# Fitting a nanobody to the helical face of a response regulator receiver

The target, a response regulator receiver from Desulfovibrionaceae, poses a problem of mixed chemistry. Its helices display leucines and a tryptophan beside glutamates and arginines, so a binder has to cover greasy surface without stranding charged groups away from water or a partner.

Target sequence: MAVNILLTDDEEGFVDAVARRLDKRGYTIHQAHSGRTALEALNQGVEMDVVVLDVRMAGIDGLETLHLIKTSHPDVEVIMLSAYGTPLCVTECRRWGARAFLNKPVELDALIKAIDEAAEAASARREKKAHQADR

Starting nanobody: EVQLVESGGGVVQPGGSLRLSCAASGFTVSNFGMYWYRQAAGIERELIASIFRGGDIYYVDSVKGRFTISRDNSENTMYLQMNSLRAEDTGLYYCAAFRFFRESYSAVLYWGQGTLVTVSS

In silico complex, binder last:
Amino acid sequence: MAVNILLTDDEEGFVDAVARRLDKRGYTIHQAHSGRTALEALNQGVEMDVVVLDVRMAGIDGLETLHLIKTSHPDVEVIMLSAYGTPLCVTECRRWGARAFLNKPVELDALIKAIDEAAEAASARREKKAHQADR
Amino acid sequence: EVQLVESGGGVVQPGGSLRLSCAASGFTVSNFGMYWYRQAAGIERELIASIFRGGDIYYVDSVKGRFTISRDNSENTMYLQMNSLRAEDTGLYYCAAFRFFRESYSAVLYWGQGTLVTVSS
Repeated sequence: MAVNILLTDDEEGFVDAVARRLDKRGYTIHQAHSGRTALEALNQGVEMDVVVLDVRMAGIDGLETLHLIKTSHPDVEVIMLSAYGTPLCVTECRRWGARAFLNKPVELDALIKAIDEAAEAASARREKKAHQADR
Repeated sequence: EVQLVESGGGVVQPGGSLRLSCAASGFTVSNFGMYWYRQAAGIERELIASIFRGGDIYYVDSVKGRFTISRDNSENTMYLQMNSLRAEDTGLYYCAAFRFFRESYSAVLYWGQGTLVTVSS
């Protein structure tokens, strides 16, 4: 099954470049450029497995978007990207439900590893809920 | 001290309308992302509408076109206009406010206590 990835970053050139590289590796890539459009994409009927989300998507909006994603779509795993990877920022991202935190510039191999690990966690959570719901 | 106080809930027939208010004290609503959540019996609380701090507005599909979120900065109050109400809109409605403080790398989330909306046929 293809892993559905939502790339969310207001830098369209960065999103385009990362999307092309991930698409060549068999992921299904969706793009958003704001917290609002990310939530719209999540509600459009395609089940996303992983959201890659920039902390500095208008800076403040990244954590706001993380919070809203986790309260609206708790089974979706979120990977945060930031040029400002301080221990306090990482701690706060994890407090609000991020699966992983990566510093920009991110190496593609590191991003792929984080995506694959998050996708496995999302798949396992959905399988567990499906067994509970079959009753 | 920070408070969010919802009001405007009540009993209404299907197809009816209600306007919910969320009066804030202890902070300025224009500096926060502001949200409406609802919780029906036996279901986890769900986000239904938001005004991001930057001004963008988001609705879940089930309320889009029927509900309108707005903010009056002079009254420090957020509103939810609910039209064409359905039985499935029945639940406890909460307002919430979120802000990340970049200087201290911390975030706050405030909740109101909820106002009950009952849509009965």

All structures and binding effects below, however plausible, are computed rather than measured. Numbering runs sequentially along each chain. Each mutant is made from the best design so far, called the baseline, and compared with it.

## 1. Y105I

Relative to the baseline, Y105I makes the predicted interaction much weaker. Tyr105, in the nanobody's CDR3, lies against target Leu88 and Cys89, whereas the mutant cannot be placed reliably on the target. Isoleucine is hydrophobic but may lack the ring's reach and flat face. Tyr105 stays.

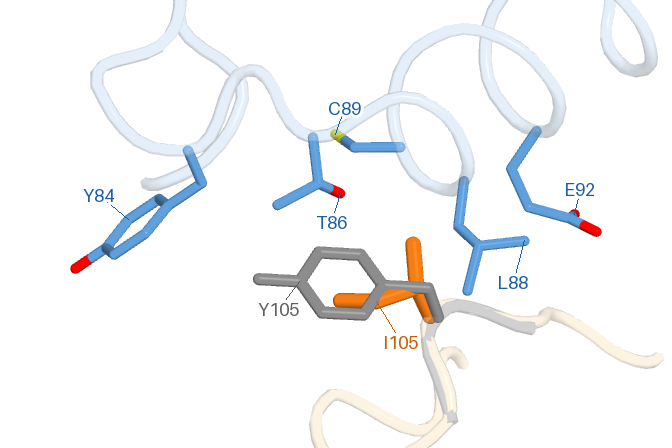
Y105I beside target Leu88 and Cys89, with the old side chain gray, the new one orange and target residues blue. In every panel, a dashed line is a polar contact in that particular model; a bond that most other predictions lack is treated as absent in the text.

## 2. D56W

The binder bearing D56W is predicted to engage the target far less tightly than the baseline does. Asp56 in CDR2 forms a salt bridge with target Arg36. Tryptophan removes the charge and adds bulk, and no dependable complex emerges. Either change could be responsible, and Asp56 is kept.

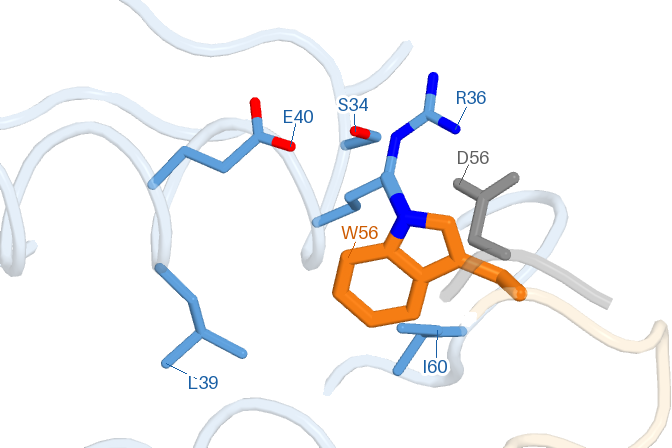
D56W with target Arg36, Leu39 and Glu40.

## 3. Y58D

Y58D is expected to make the nanobody a much looser binder. Tyr58 in CDR2 covers target Leu39 and Glu40 and hydrogen-bonds to target Asn43. The mutant has no trustworthy bound structure, but aspartate probably gives up that coverage while bringing negative charge near Glu40. The replacement is dropped.

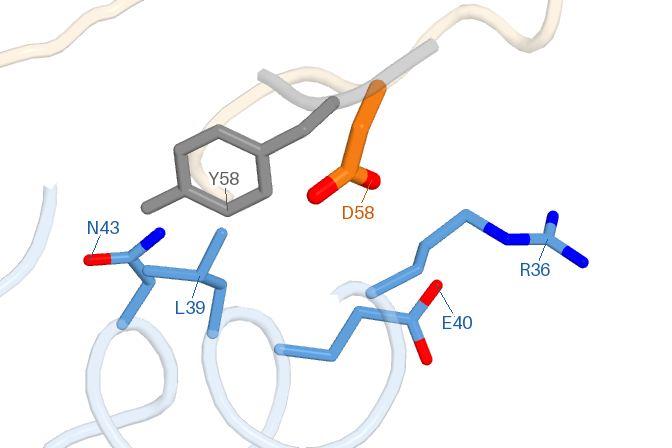
Y58D with target Leu39, Glu40 and Asn43.

## 4. Y58R

With Y58R installed, the nanobody is predicted to be a far inferior binder. Arginine could in principle pair with target Glu40, yet no clear arrangement results. Since both charges fare badly, the missing ring is a likelier explanation than repulsion alone. The baseline stands.

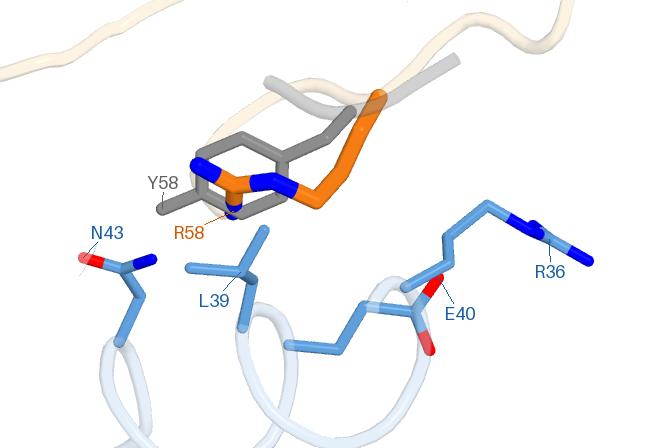
Y58R with target Arg36, Leu39, Glu40 and Asn43.

## 5. Y58L

The computed effect of Y58L on binding is detrimental, though less severe than that of the charged replacements. This mutant's placement is also uncertain. Leucine may preserve some nonpolar contact with target Leu39, but its side chain cannot hydrogen-bond to target Asn43. Tyr58, which does both, remains.

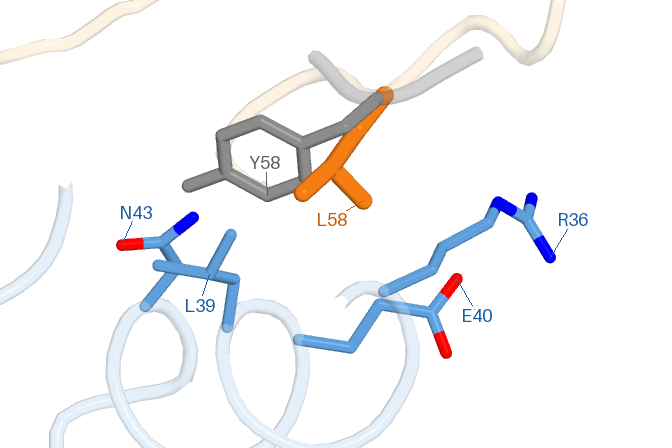
Y58L with target Leu39, Glu40 and Asn43.

## 6. F98Y

With F98Y, the modelled hold on the target loosens sharply. Phe98 in CDR3 nestles among target Leu63, Glu64, His67 and Trp96, and adding a hydroxyl leaves no convincing binding mode. The pocket may have no room for it, or no partner to repay its removal from water. Phe98 stays.

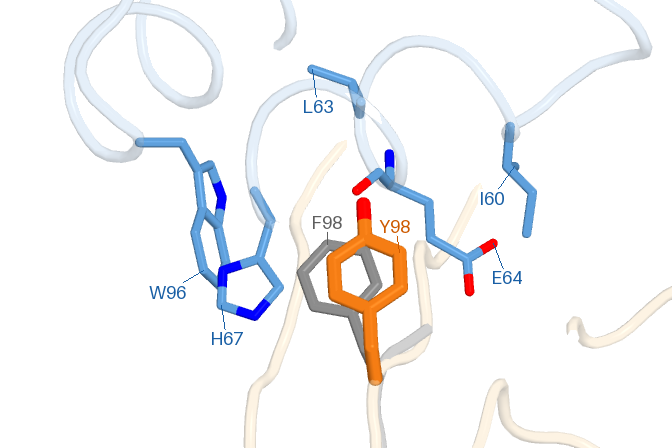
F98Y with target Leu63, Glu64, His67 and Trp96.

## 7. I57V

Relative to the baseline, I57V weakens the predicted interaction. Ile57 in CDR2 only grazes target Arg36, as does valine, but nanobody Phe52 loses contact with target Leu39. Ile57 may therefore help position the loop, and it is kept.

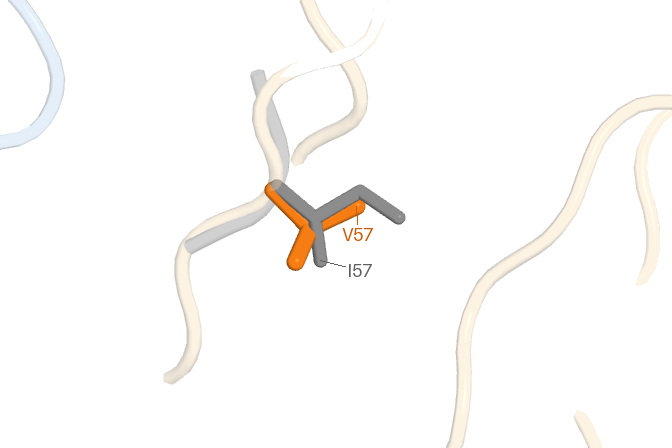
I57V, with no target residue close enough to be drawn.

## 8. I57Q

The binder bearing I57Q is expected to engage the target less tightly than the baseline does. Glutamine also just brushes target Arg36, while nanobody Phe52 comes away from target Gly35 and Leu39, and framework Tyr37 loses its hydrogen bond to target His67. Both replacements disturb Phe52, supporting an indirect role for Ile57, which is retained.

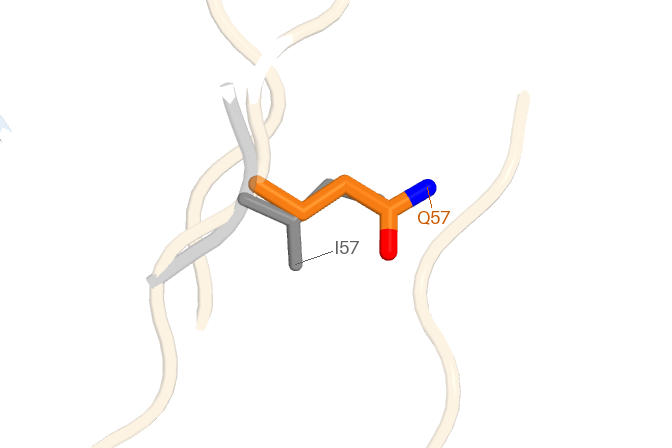
I57Q, with no target residue near enough to appear.

## 9. A107V

A107V is predicted to make the nanobody a much looser binder. Ala107 in CDR3 sits against target Trp96 while its backbone hydrogen-bonds to target Glu92. The valine mutant finds no reliable fit, perhaps because a branched side chain prevents such a close approach. Alanine stays.

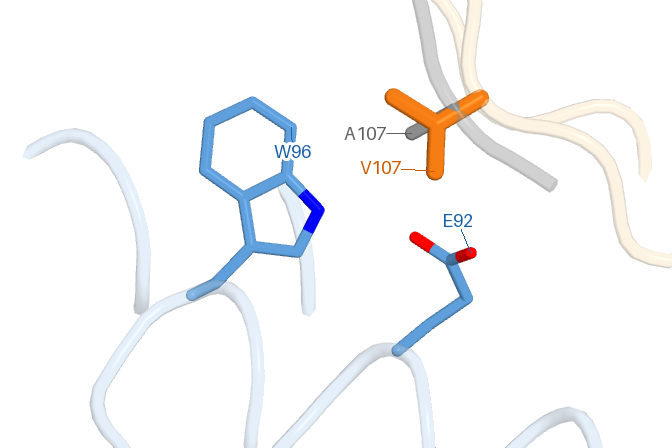
A107V with target Glu92 and Trp96.

## 10. G33W

With G33W installed, the nanobody is modelled as a far inferior binder. Gly33 in CDR1 makes only marginal contact with target Glu64, and the mutant cannot be positioned with confidence. Sparse contact need not mean spare room: tryptophan may collide with the target or neighbouring loops. Gly33 remains.

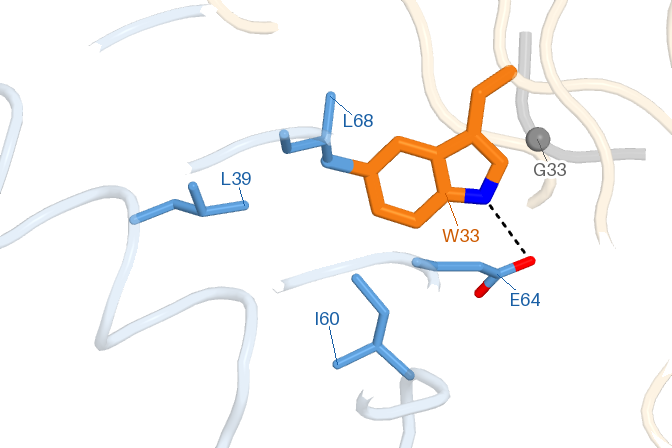
G33W with target Leu39, Ile60, Glu64 and Leu68.

## 11. F100P

The computed effect of F100P on binding is favorable. Phe100 in CDR3 leans on target Ile60 and Leu63, whereas proline merely skims target Asp61. However, nanobody Phe101 now reaches target Leu63, Leu88 and Cys89, while nanobody Tyr105 leaves the latter pair and framework Tyr37 loses its hydrogen bond to target Thr71. Proline restricts the backbone and may favor a loop shape that presents Phe101 to this hydrophobic patch. This mutant becomes the baseline.

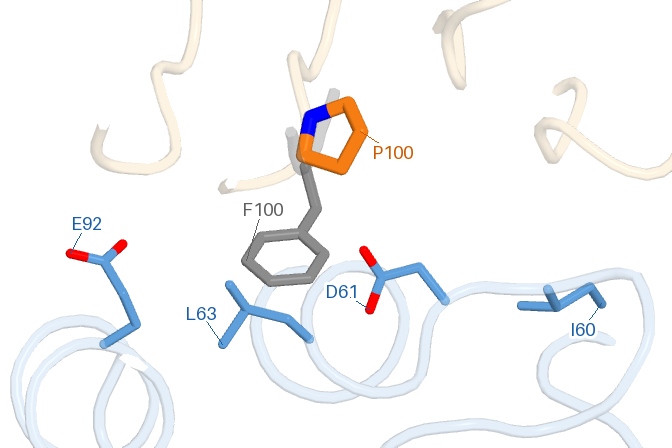
F100P with target Ile60, Asp61 and Leu63.

## 12. L109D

With L109D, the predicted hold on the target tightens. Leu109 in CDR3 contacts target His67 and Trp96, and aspartate does too. Elsewhere, nanobody Tyr37 switches its hydrogen bond from target His67 to Thr71, framework Leu47 reaches target Leu39, and nanobody Arg53 gains a backbone hydrogen bond to target Glu64. A carboxylate may suit the polar ring edges of histidine and tryptophan, but the gain could equally reflect a reseating of the binder. L109D joins F100P in the baseline.

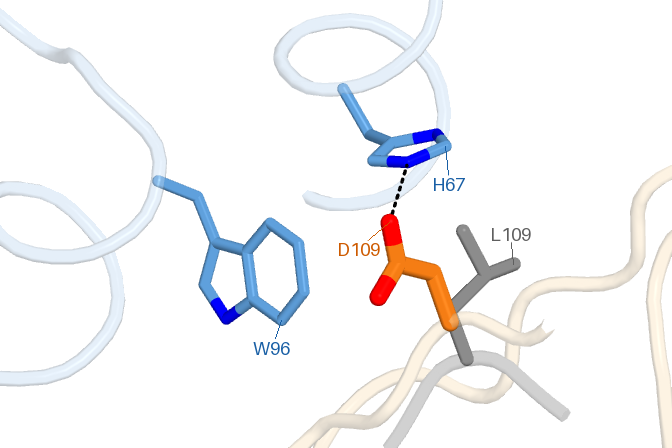
L109D with target His67 and Trp96.

## 13. F52W

Relative to this baseline, F52W makes the predicted interaction much weaker. Phe52 in CDR2 is surrounded by target Gly35, Arg36, Leu39, Glu64 and Leu68. Tryptophan yields no credible complex, probably because its larger ring overfills the space. Phe52 is kept.

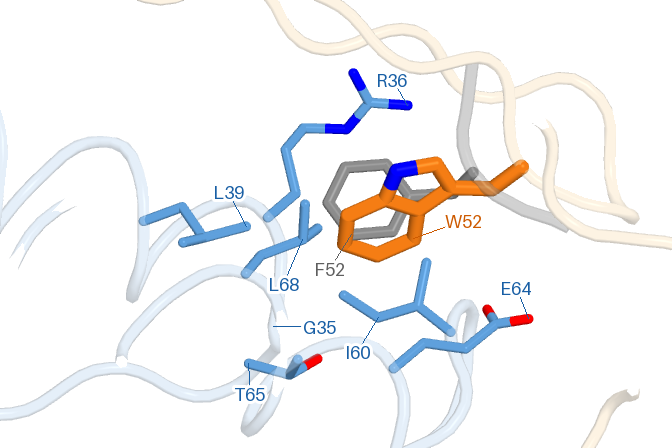
F52W with target Gly35, Arg36, Leu39, Glu64 and Leu68.

## 14. A107Y

The binder bearing A107Y is computed to engage the target far less tightly than the baseline does. Ala107 still touches target Trp96, and its backbone now hydrogen-bonds to target Arg95 as well as Glu92. Tyrosine, like valine, leaves the binding mode unresolved, again suggesting a size limit. The replacement is discarded.

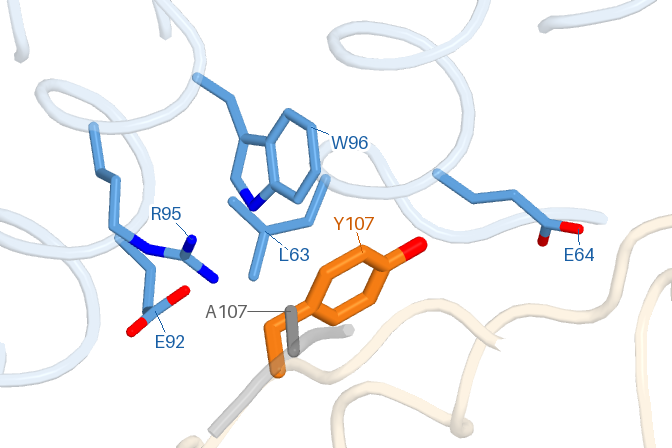
A107Y with target Glu92, Arg95 and Trp96.

## 15. Y35L

Y35L is expected to make the nanobody a much looser binder. Tyr35 in CDR1 lies against target Glu64 and Leu68 and hydrogen-bonds to that glutamate. The mutant has no dependable placement, but leucine would plausibly leave the carboxylate covered and short of a partner. Tyr35 stays.

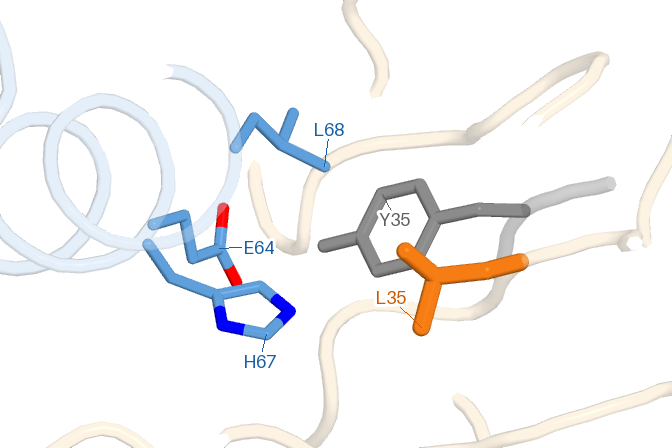
Y35L with target Glu64, His67 and Leu68.

## What this target wants from a binder

The best design is F100P/L109D. It is predicted to bind far better than the start, with moderate confidence in the modelled interface.

Final nanobody: EVQLVESGGGVVQPGGSLRLSCAASGFTVSNFGMYWYRQAAGIERELIASIFRGGDIYYVDSVKGRFTISRDNSENTMYLQMNSLRAEDTGLYYCAAFRPFRESYSAVDYWGQGTLVTVSS

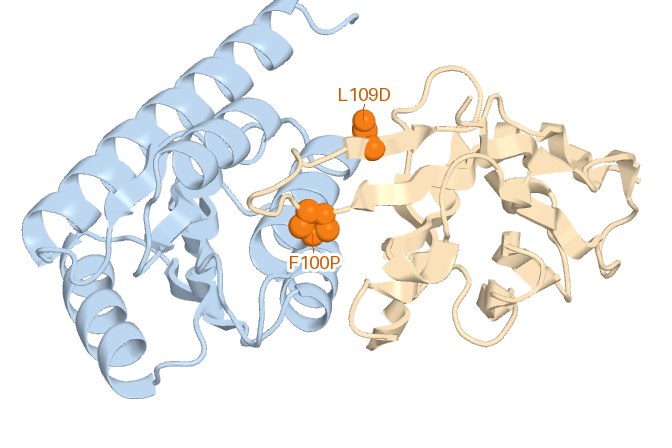
The final complex, with the target pale blue, the binder pale orange and the F100P/L109D side chains as orange spheres.

The predictions favor closely fitted aromatics on the nanobody: phenylalanine at 52 and 98, and tyrosine at 35 and 58, where hydrogen bonds to target Glu64 and Asn43 accompany the nonpolar contact. They also favor acidic Asp56 opposite target Arg36, with nanobody Ile57 apparently supporting the loop. In CDR3, they prefer Pro100 with Phe101 over the target's Leu63, Leu88 and Cys89 patch, a small residue at 107, and aspartate over leucine at 109.

They argue against extra bulk at 33, 52 or 107, a hydroxyl at 98, charge at 58, and aliphatic substitutes for the contacting tyrosines tested. Both predicted gains come from CDR3 replacements that leave the central aromatics intact and add contacts away from the replaced residue.